Client: The target is a GrpB family protein from the Terrabacteria group, possibly a single domain of it, and the binder is a nanobody.

Target sequence: MPGLAAKPVIDIQISVASLEATDAFLGPLTDMGLVYRADNPERTKRYFREPPGQRRTHVHVRQLGSFSQQFPLLFRDYLRCHLSAANEYAAAKRHCAAKFRNDRPGYVQAKDAFVWDIIRRADAWAQHTGWTPGPSDA

Starting nanobody: QVQLVESGGGLVRTGGSLRLSCAASGSTFGLFMFKWYRQAPGLQREWIATIFRDGSAIYASSVEGRFTGSRENEETVYLYLNNLEPEDTAVYYCEVFGLADLDYYWGQGTQVTVSS

Predicted complex (target, then binder):
Amino acid sequence: MPGLAAKPVIDIQISVASLEATDAFLGPLTDMGLVYRADNPERTKRYFREPPGQRRTHVHVRQLGSFSQQFPLLFRDYLRCHLSAANEYAAAKRHCAAKFRNDRPGYVQAKDAFVWDIIRRADAWAQHTGWTPGPSDA
Amino acid sequence: QVQLVESGGGLVRTGGSLRLSCAASGSTFGLFMFKWYRQAPGLQREWIATIFRDGSAIYASSVEGRFTGSRENEETVYLYLNNLEPEDTAVYYCEVFGLADLDYYWGQGTQVTVSS
């Protein structure tokens, strides 16, 4: 009796700063070839599946917490404190602008992918240093 | 779980060239962009290059025009170091961002030494 052995399903958990800021994670994940499942009924996460022909992979994107509303200030402060990251970000912006000169939607999607990279680094830095937004920065 | 192994470092004279490699293994689905950093003795780690999924790359101004990054596939990138100078002496590190856990993975580094 030949049984079809089911291959193991890869189950991936991704934490993001905000599920409502979909531009921050949707672009990077779809650039990887993941297929967004907008029909997923679970509202506390976003769900992606593997591209056709790839190993079965379930990708769950969940929110880290409520401090996501502070991301613009965190992003700015992180880059002010990290010259190497600021230089990289500037180079990435020039690269994306040149590559997508006549494709505004493509530029926005590519830039969002790199912004997400910076946000993840900034979040780790904030947790390590105890960063909070300053009153004078509001 | 992603493991990165850098290789290709060594001793080379001023003006020489090396090719560094970074190979990822383990749960390599969802690797995003690879980055190269270096750290000279007594200095802070310096960003050198970022290699995107499509194989395009950006560089720090300190190495632009001399170093070239390339991507062979989803798990392997190279950094071609040309016209090396003693100031390029450092441990070179590869980093990749893993989408599965939103975390960064580093290799142990490969030593590049440029003699006069």

How does this design sit?

Consultant: Every structure here, and every gain, loss or tie, is a computational estimate rather than a measurement. Numbering runs sequentially along each chain, not by an antibody scheme.

The nanobody lies mainly against target helices. Its CDR2 residue Ile58 rests on the target's Ala91, Ala92 and His95, while its CDR1 residue Met33 meets target Phe114 and Asp117. Salt bridges join binder Lys35 to target Glu88 and Asp117, binder Asp54 to target Lys99, and binder Glu95 to target Arg121.

Client: The first candidate has isoleucine in place of Leu102 in CDR3. That leucine lies against the target's Ile14 and Arg120, and its backbone hydrogen-bonds to the arginine. How does it fare?

Consultant: It ranks worse than the starting design, which remains the parent, meaning the best design so far. No reliable pose emerges. Isoleucine branches closer to the backbone, which may suit this loop poorly.

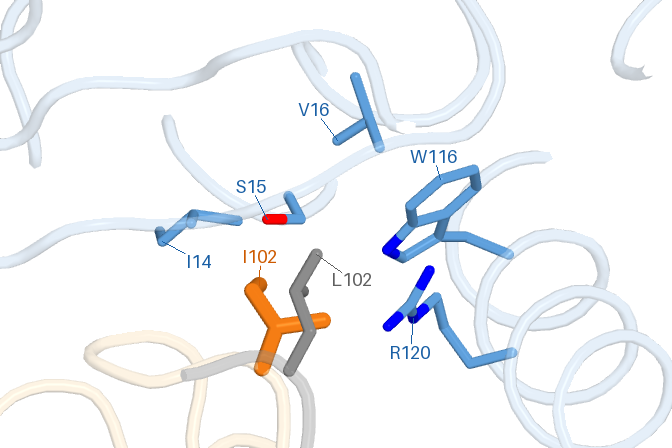
Isoleucine in place of Leu102 near target Ile14 and Arg120, with the old side chain gray, the new one orange and target residues blue. These views use one predicted model apiece and draw its polar contacts as dashes; the description keeps to bonds found in a majority of the models.

Client: What about glycine in place of Tyr104? This CDR3 tyrosine hydrogen-bonds to target Asp117 and Arg121 and leans on that arginine.

Consultant: It ranks better and becomes the parent. Glycine only grazes target Arg120, and the nanobody shifts. Binder Phe52 gains target Phe114, and binder Glu95 forms a salt bridge with Arg120, although binder Lys35 also nears that like charge and CDR1 loses some packing. Despite its hydrogen bonds, the tyrosine may have obstructed a better overall fit.

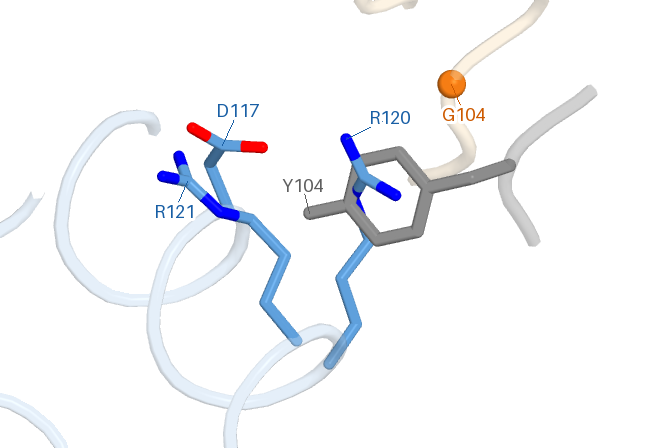
Glycine in place of Tyr104, with target Asp117, Arg120 and Arg121.

Client: And phenylalanine in place of Ile58, which covers the target's Ala91, Ala92 and His95?

Consultant: That candidate ranks lower, so the parent keeps isoleucine. With no dependable pose the cause is unclear, though the ring may not fit the binder as it stands.

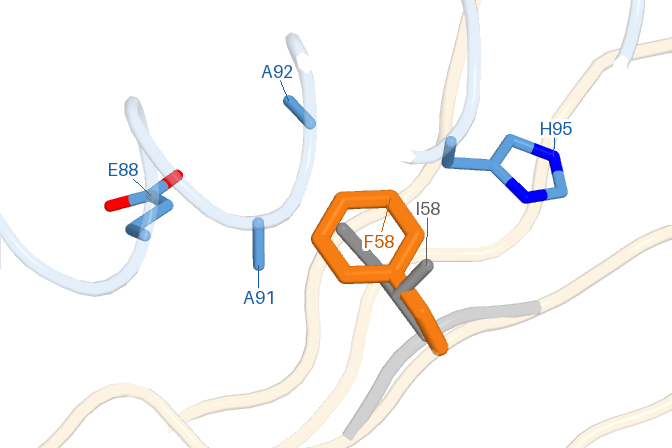
Phenylalanine in place of Ile58, beside target Ala91, Ala92 and His95.

Client: Next are two CDR2 substitutions, tryptophan in place of Phe52 and glutamine in place of Asp54. Phe52 contacts target His95 and Phe114, and Asp54 pairs with target Lys99.

Consultant: The pair is predicted to be strongly deleterious and is dropped. The binder cannot be placed with confidence. Tryptophan could crowd the site and glutamine gives up the negative charge, but their effects cannot be separated.

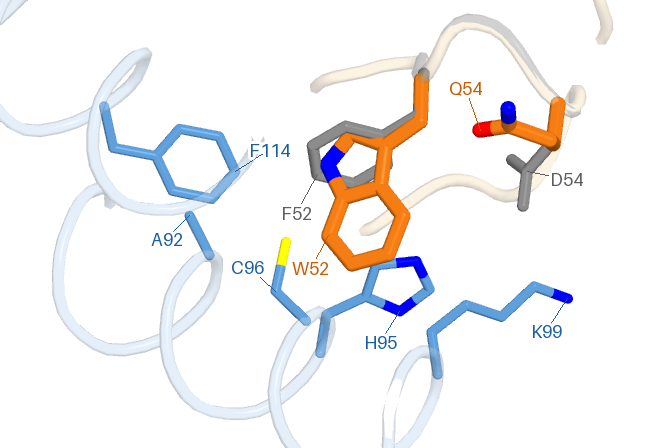
Tryptophan in place of Phe52 and glutamine in place of Asp54, near target His95, Lys99 and Phe114.

Client: Suppose we combine tyrosine in place of Phe32, proline in place of Ala57 and phenylalanine in place of Ile58. Phe32 rests on target Ala113, Ala57 has no lasting contact, and Ile58 still covers the two alanines and His95.

Consultant: This is expected to enhance affinity, and all three carry forward. In a shifted pose, Phe58 keeps the isoleucine's partners and adds target Phe114, while binder Phe52 gains target Phe100 and Ala110. Pro57 skims target His95, and Tyr32 has no stable contact. Since Phe58 alone ranks lower, its companions evidently matter. Proline might shape the backbone to suit the ring, but that is not isolated.

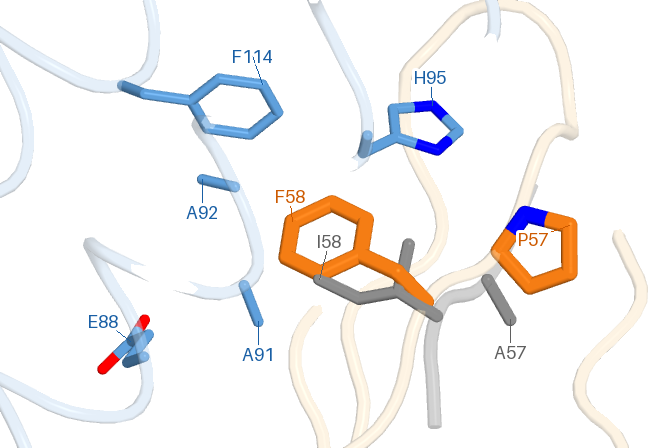
Proline in place of Ala57 and phenylalanine in place of Ile58, with target Ala91, Ala92, His95 and Phe114.

Client: What of serine in place of Ala100, a CDR3 residue with no persistent target contact in this parent?

Consultant: It ranks far lower and is not kept. Serine makes no steady contact either, and binder Phe52 loses target Ala110. The contacts do not explain so large a drop.

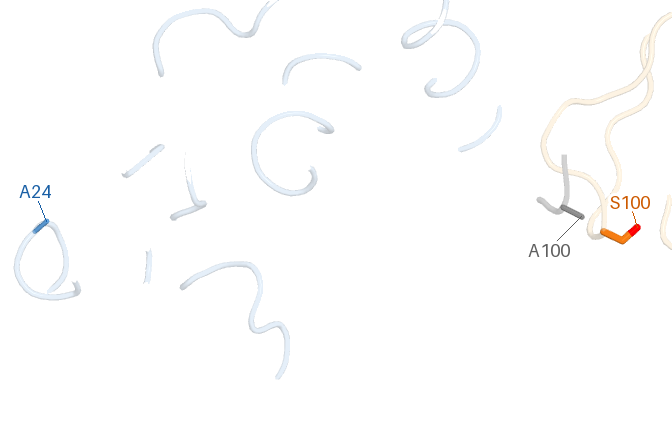
Serine in place of Ala100, with target Ala24.

Client: Now take aspartate in place of Phe58, alanine in place of Phe97 and phenylalanine in place of Leu99. Phe58 covers the patch around target His95. In CDR3, Phe97 lies on target Trp116, Asp117 and Arg120, and Leu99 brushes target Ala113.

Consultant: This candidate ranks much worse, without a credible pose, so the parent stays. Removing two well-packed rings and putting a charge on a largely nonpolar patch are plausible causes, though no single substitution can be blamed.

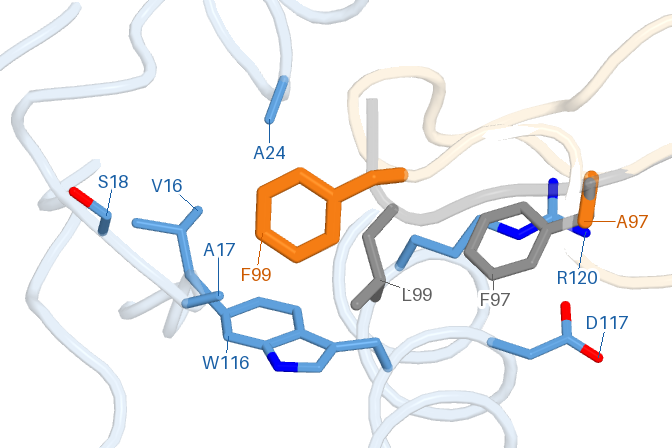
Alanine in place of Phe97 and phenylalanine in place of Leu99, near target Trp116, Asp117 and Arg120.

Client: What happens with tyrosine back in place of Gly104, which only just reaches target Arg120?

Consultant: The reversal is expected to reduce affinity sharply, and glycine stays. No trustworthy pose is found. Both directions of this swap suggest that the shifted arrangement has little room for a ring here.

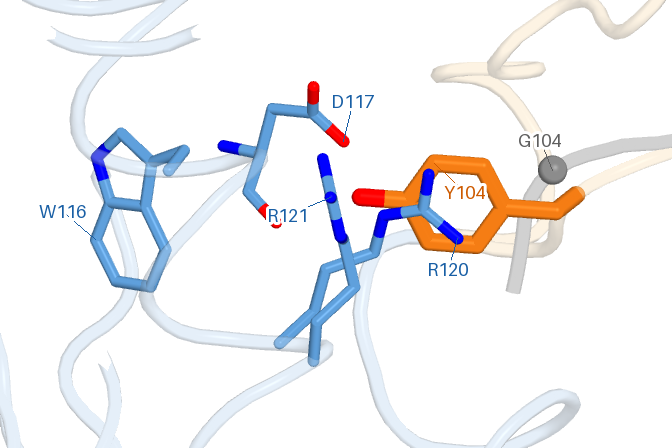
Tyrosine in place of Gly104, near target Asp117, Arg120 and Arg121.

Client: How about methionine in place of Phe58, with phenylalanine in place of Tyr59? Phe58 spans target Ala91, Ala92, His95 and Phe114, while Tyr59 hardly reaches Ala91.

Consultant: Together they rank far worse and are discarded. The pose is uncertain. Flexible methionine may not replace a flat ring in this parent, but losing the tyrosine hydroxyl could also matter.

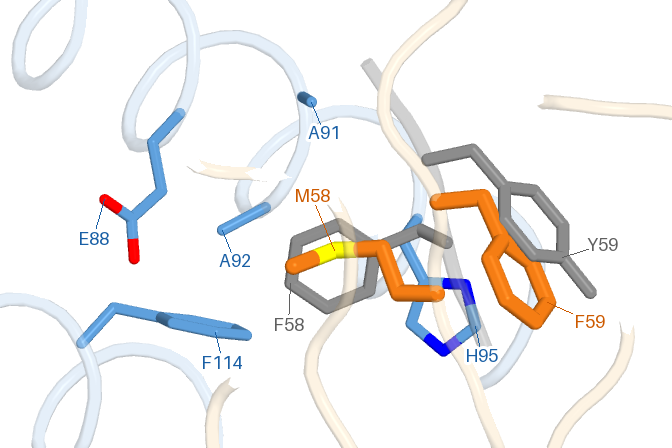
Methionine in place of Phe58 and phenylalanine in place of Tyr59, with target Ala91, Ala92, His95 and Phe114.

Client: And lysine in place of Arg53, a CDR2 residue in glancing contact with target Ala113?

Consultant: That is predicted to be about neutral, and the parent retains arginine. Lysine has no regular contact, and as the pose moves, binder Phe52 loses target Phe100 and binder Phe58 loses target Phe114. Swapping one long, positive side chain for another seems tolerable at this edge.

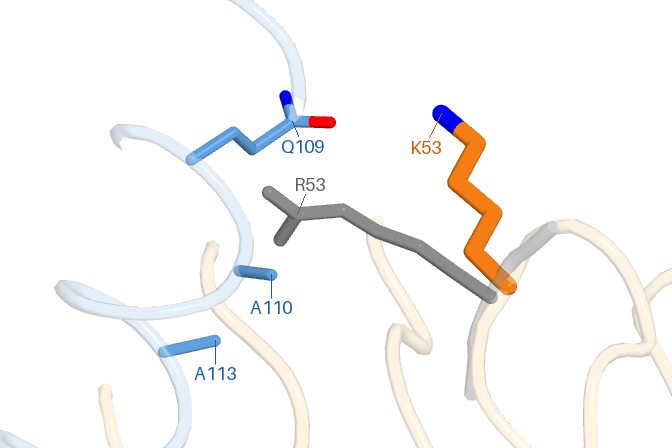
Lysine in place of Arg53, near target Gln109, Ala110 and Ala113.

Client: Then consider glycine in place of Arg53 and leucine in place of Asp54. They make only light contact, with target Ala113 and Lys99 respectively.

Consultant: The combination ranks far lower and is set aside, with no convincing pose. Glycine may loosen the loop, and leucine cannot complement the lysine's charge. Either could be responsible.

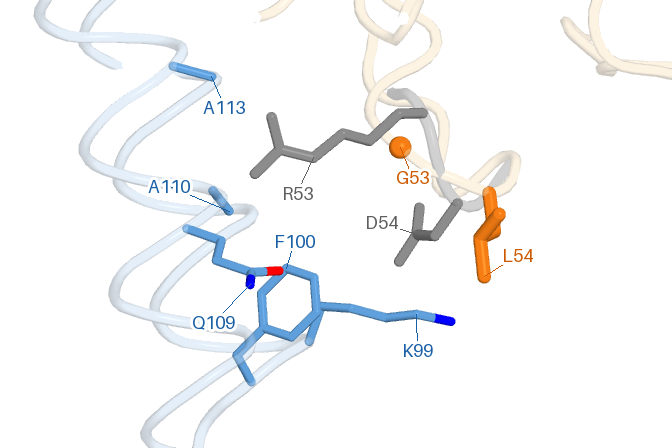
Glycine in place of Arg53 and leucine in place of Asp54, near target Lys99 and Ala113.

Client: What about asparagine in place of Phe52, now nestled against target Phe100, Ala110 and Phe114?

Consultant: It is predicted to be highly deleterious, so the parent is unchanged. The binder moves, and asparagine hydrogen-bonds to target His95 instead. That polar contact apparently cannot repay the lost hydrophobic packing.

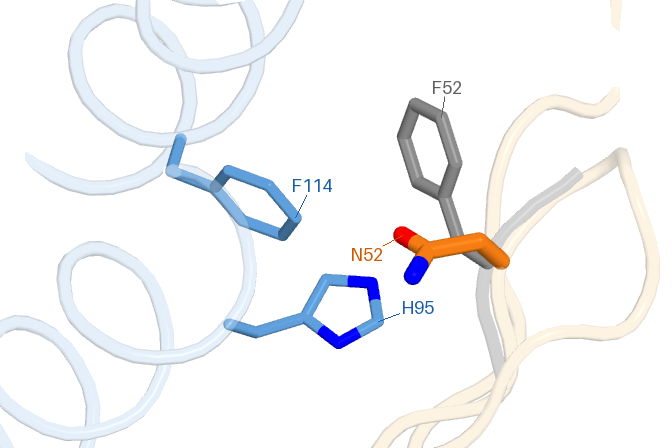
Asparagine in place of Phe52, with target His95 and Phe114.

Client: Another candidate has leucine in place of that same Phe52, plus tryptophan in place of Phe34, a CDR1 residue without steady target contact.

Consultant: It ranks higher, and both substitutions enter the parent. The pose adjusts, Leu52 packs against target Phe114 alone, and binder Ser56 loses its hydrogen bond to target His95. Trp34 makes no lasting target contact. Leucine preserves the nonpolar character that asparagine lacks, and tryptophan may act within the nanobody, but the contacts neither explain the gain nor apportion it.

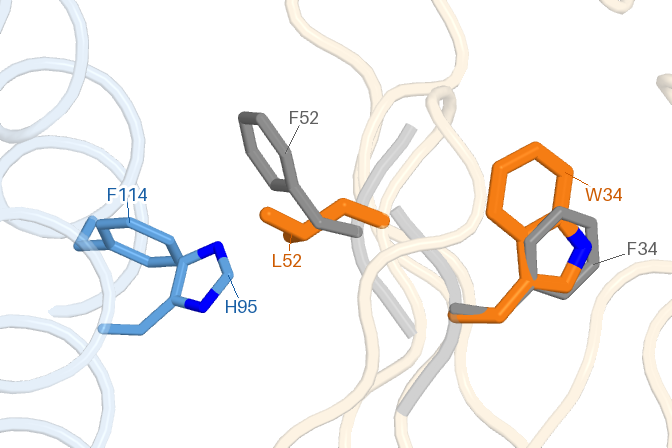
Tryptophan in place of Phe34 and leucine in place of Phe52, with target His95 and Phe114.

Client: Does asparagine in place of Ser27 matter? That CDR1 serine has no consistent target contact.

Consultant: It is expected to reduce affinity greatly and is not adopted. The model settles on no clear pose, and no direct contact accounts for the loss.

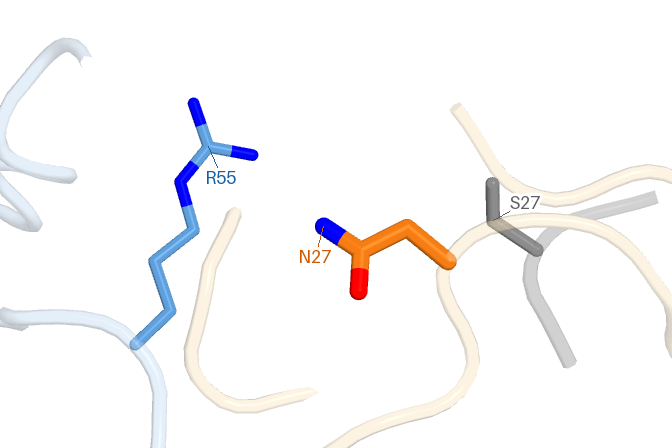
Asparagine in place of Ser27, with target Arg55.

Client: How does isoleucine in place of Leu102 do in this parent, where the leucine sits on target Trp116?

Consultant: It ranks much lower, again without a reliable pose, and leucine stays. The loss recurs with a different target partner, which suggests that the loop itself may prefer leucine's shape.

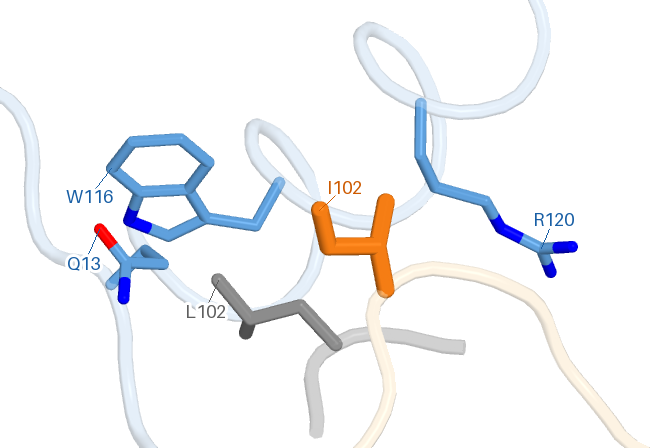
Isoleucine in place of Leu102, near target Trp116 and Arg120.

Client: What if isoleucine in place of Leu102 comes with glutamine in place of Leu99? Those leucines rest on target Trp116 and skim target Ala113, respectively.

Consultant: The candidate ranks far worse than the parent, which stands. In an altered pose, Ile102 meets target Arg120 through packing and a backbone hydrogen bond, while Gln99 holds no contact. Binder Tyr32 loses target Ala113, and binder Met33 loses target Asp117. The new CDR3 contact seems to come at CDR1's expense.

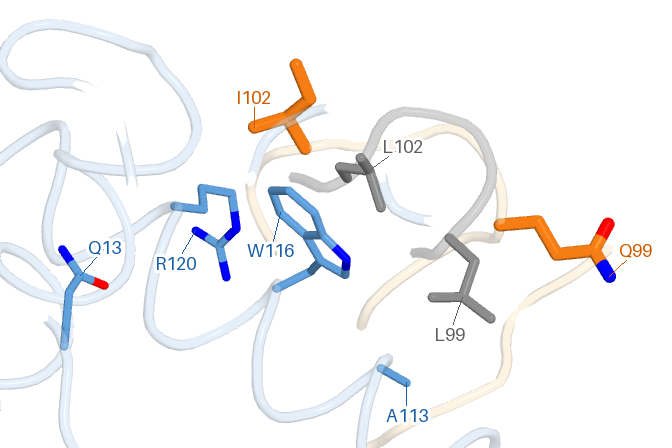
Glutamine in place of Leu99 and isoleucine in place of Leu102, with target Ala113, Trp116 and Arg120.

Client: And serine in place of Phe29, together with isoleucine in place of Leu102? Phe29 in CDR1 no longer has a steady target partner, while Leu102 has Trp116.

Consultant: This is predicted to be severely deleterious and is not carried forward. The pose changes, Ser29 makes no stable contact, and Ile102 merely brushes target Arg120. Binder Lys35 gains packing on target Glu88, but binder Tyr32 and Met33 lose target Ala113, Phe114 and Asp117. Ile102 alone already ranks much lower, so serine's share is unknown.

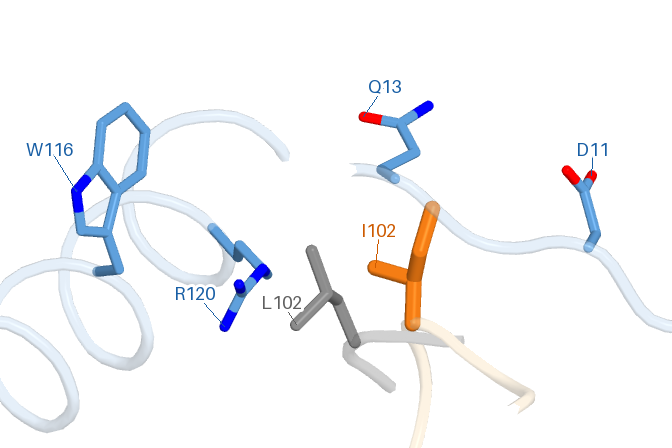
Isoleucine in place of Leu102, with target Trp116 and Arg120.

Client: What about serine in place of Phe29 with glutamine in place of Leu99? Between them, the old residues have only Leu99's slight touch on target Ala113.

Consultant: A large reduction in affinity is expected, so the parent is retained. Neither new residue engages the target steadily. The binder shifts and its Leu102 backbone hydrogen-bonds to target Arg120, but Tyr32 and Met33 lose those same target partners. One or both of the replaced hydrophobic residues may support the loops.

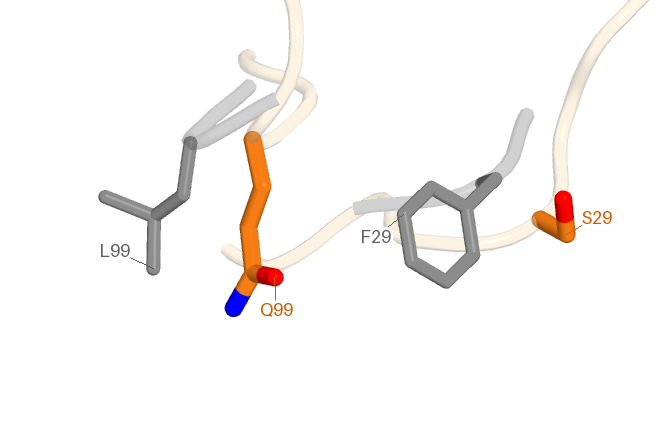
Serine in place of Phe29 and glutamine in place of Leu99, with no target residue close enough to draw.

Client: Which design is best overall?

Consultant: The one carrying Tyr32, Trp34, Leu52, Pro57, Phe58 and Gly104. It ranks far better than the start, and its predicted interface is moderately confident.

Final nanobody: QVQLVESGGGLVRTGGSLRLSCAASGSTFGLYMWKWYRQAPGLQREWIATILRDGSPFYASSVEGRFTGSRENEETVYLYLNNLEPEDTAVYYCEVFGLADLDGYWGQGTQVTVSS

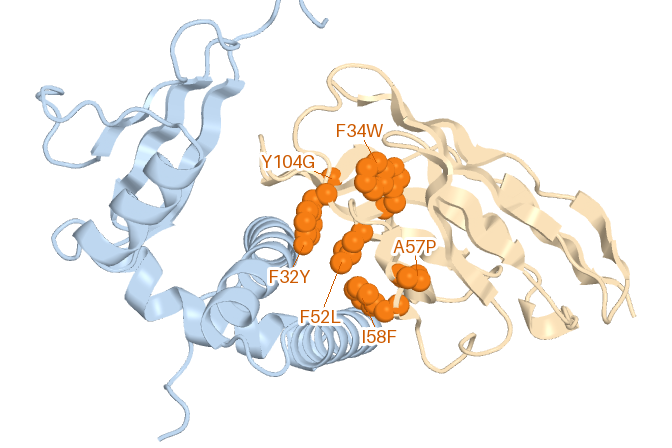
The final complex, with the target pale blue, the binder pale orange and side chains that differ from the start as orange spheres.

Client: So what does this target want from a binder?

Consultant: The predictions favor nonpolar cover around the target's Phe114, supplied by binder Met33, a hydrophobic residue at 52, and Phe58, which also spans target Ala91, Ala92 and His95. That ring is favored only in company, here with Tyr32 and Pro57. Binder Phe97 and Leu102 cover target Trp116, and framework Trp47 lies along target Asn87, Glu88 and Ala91.

Complementary charges surround this packing: binder Lys35 with target Glu88 and Asp117, binder Asp54 with target Lys99, and binder Glu95 with target Arg120. These pairs appear in the modelled complex, though none is tested alone.

The predictions favor glycine over tyrosine at binder position 104 and accept arginine or lysine at 53. They argue against asparagine at 52, isoleucine at 102, and combinations that remove the rings at 58 and 97. They also favor keeping binder Ser27 and Ala100, since even residues with no steady target contact can be costly to change.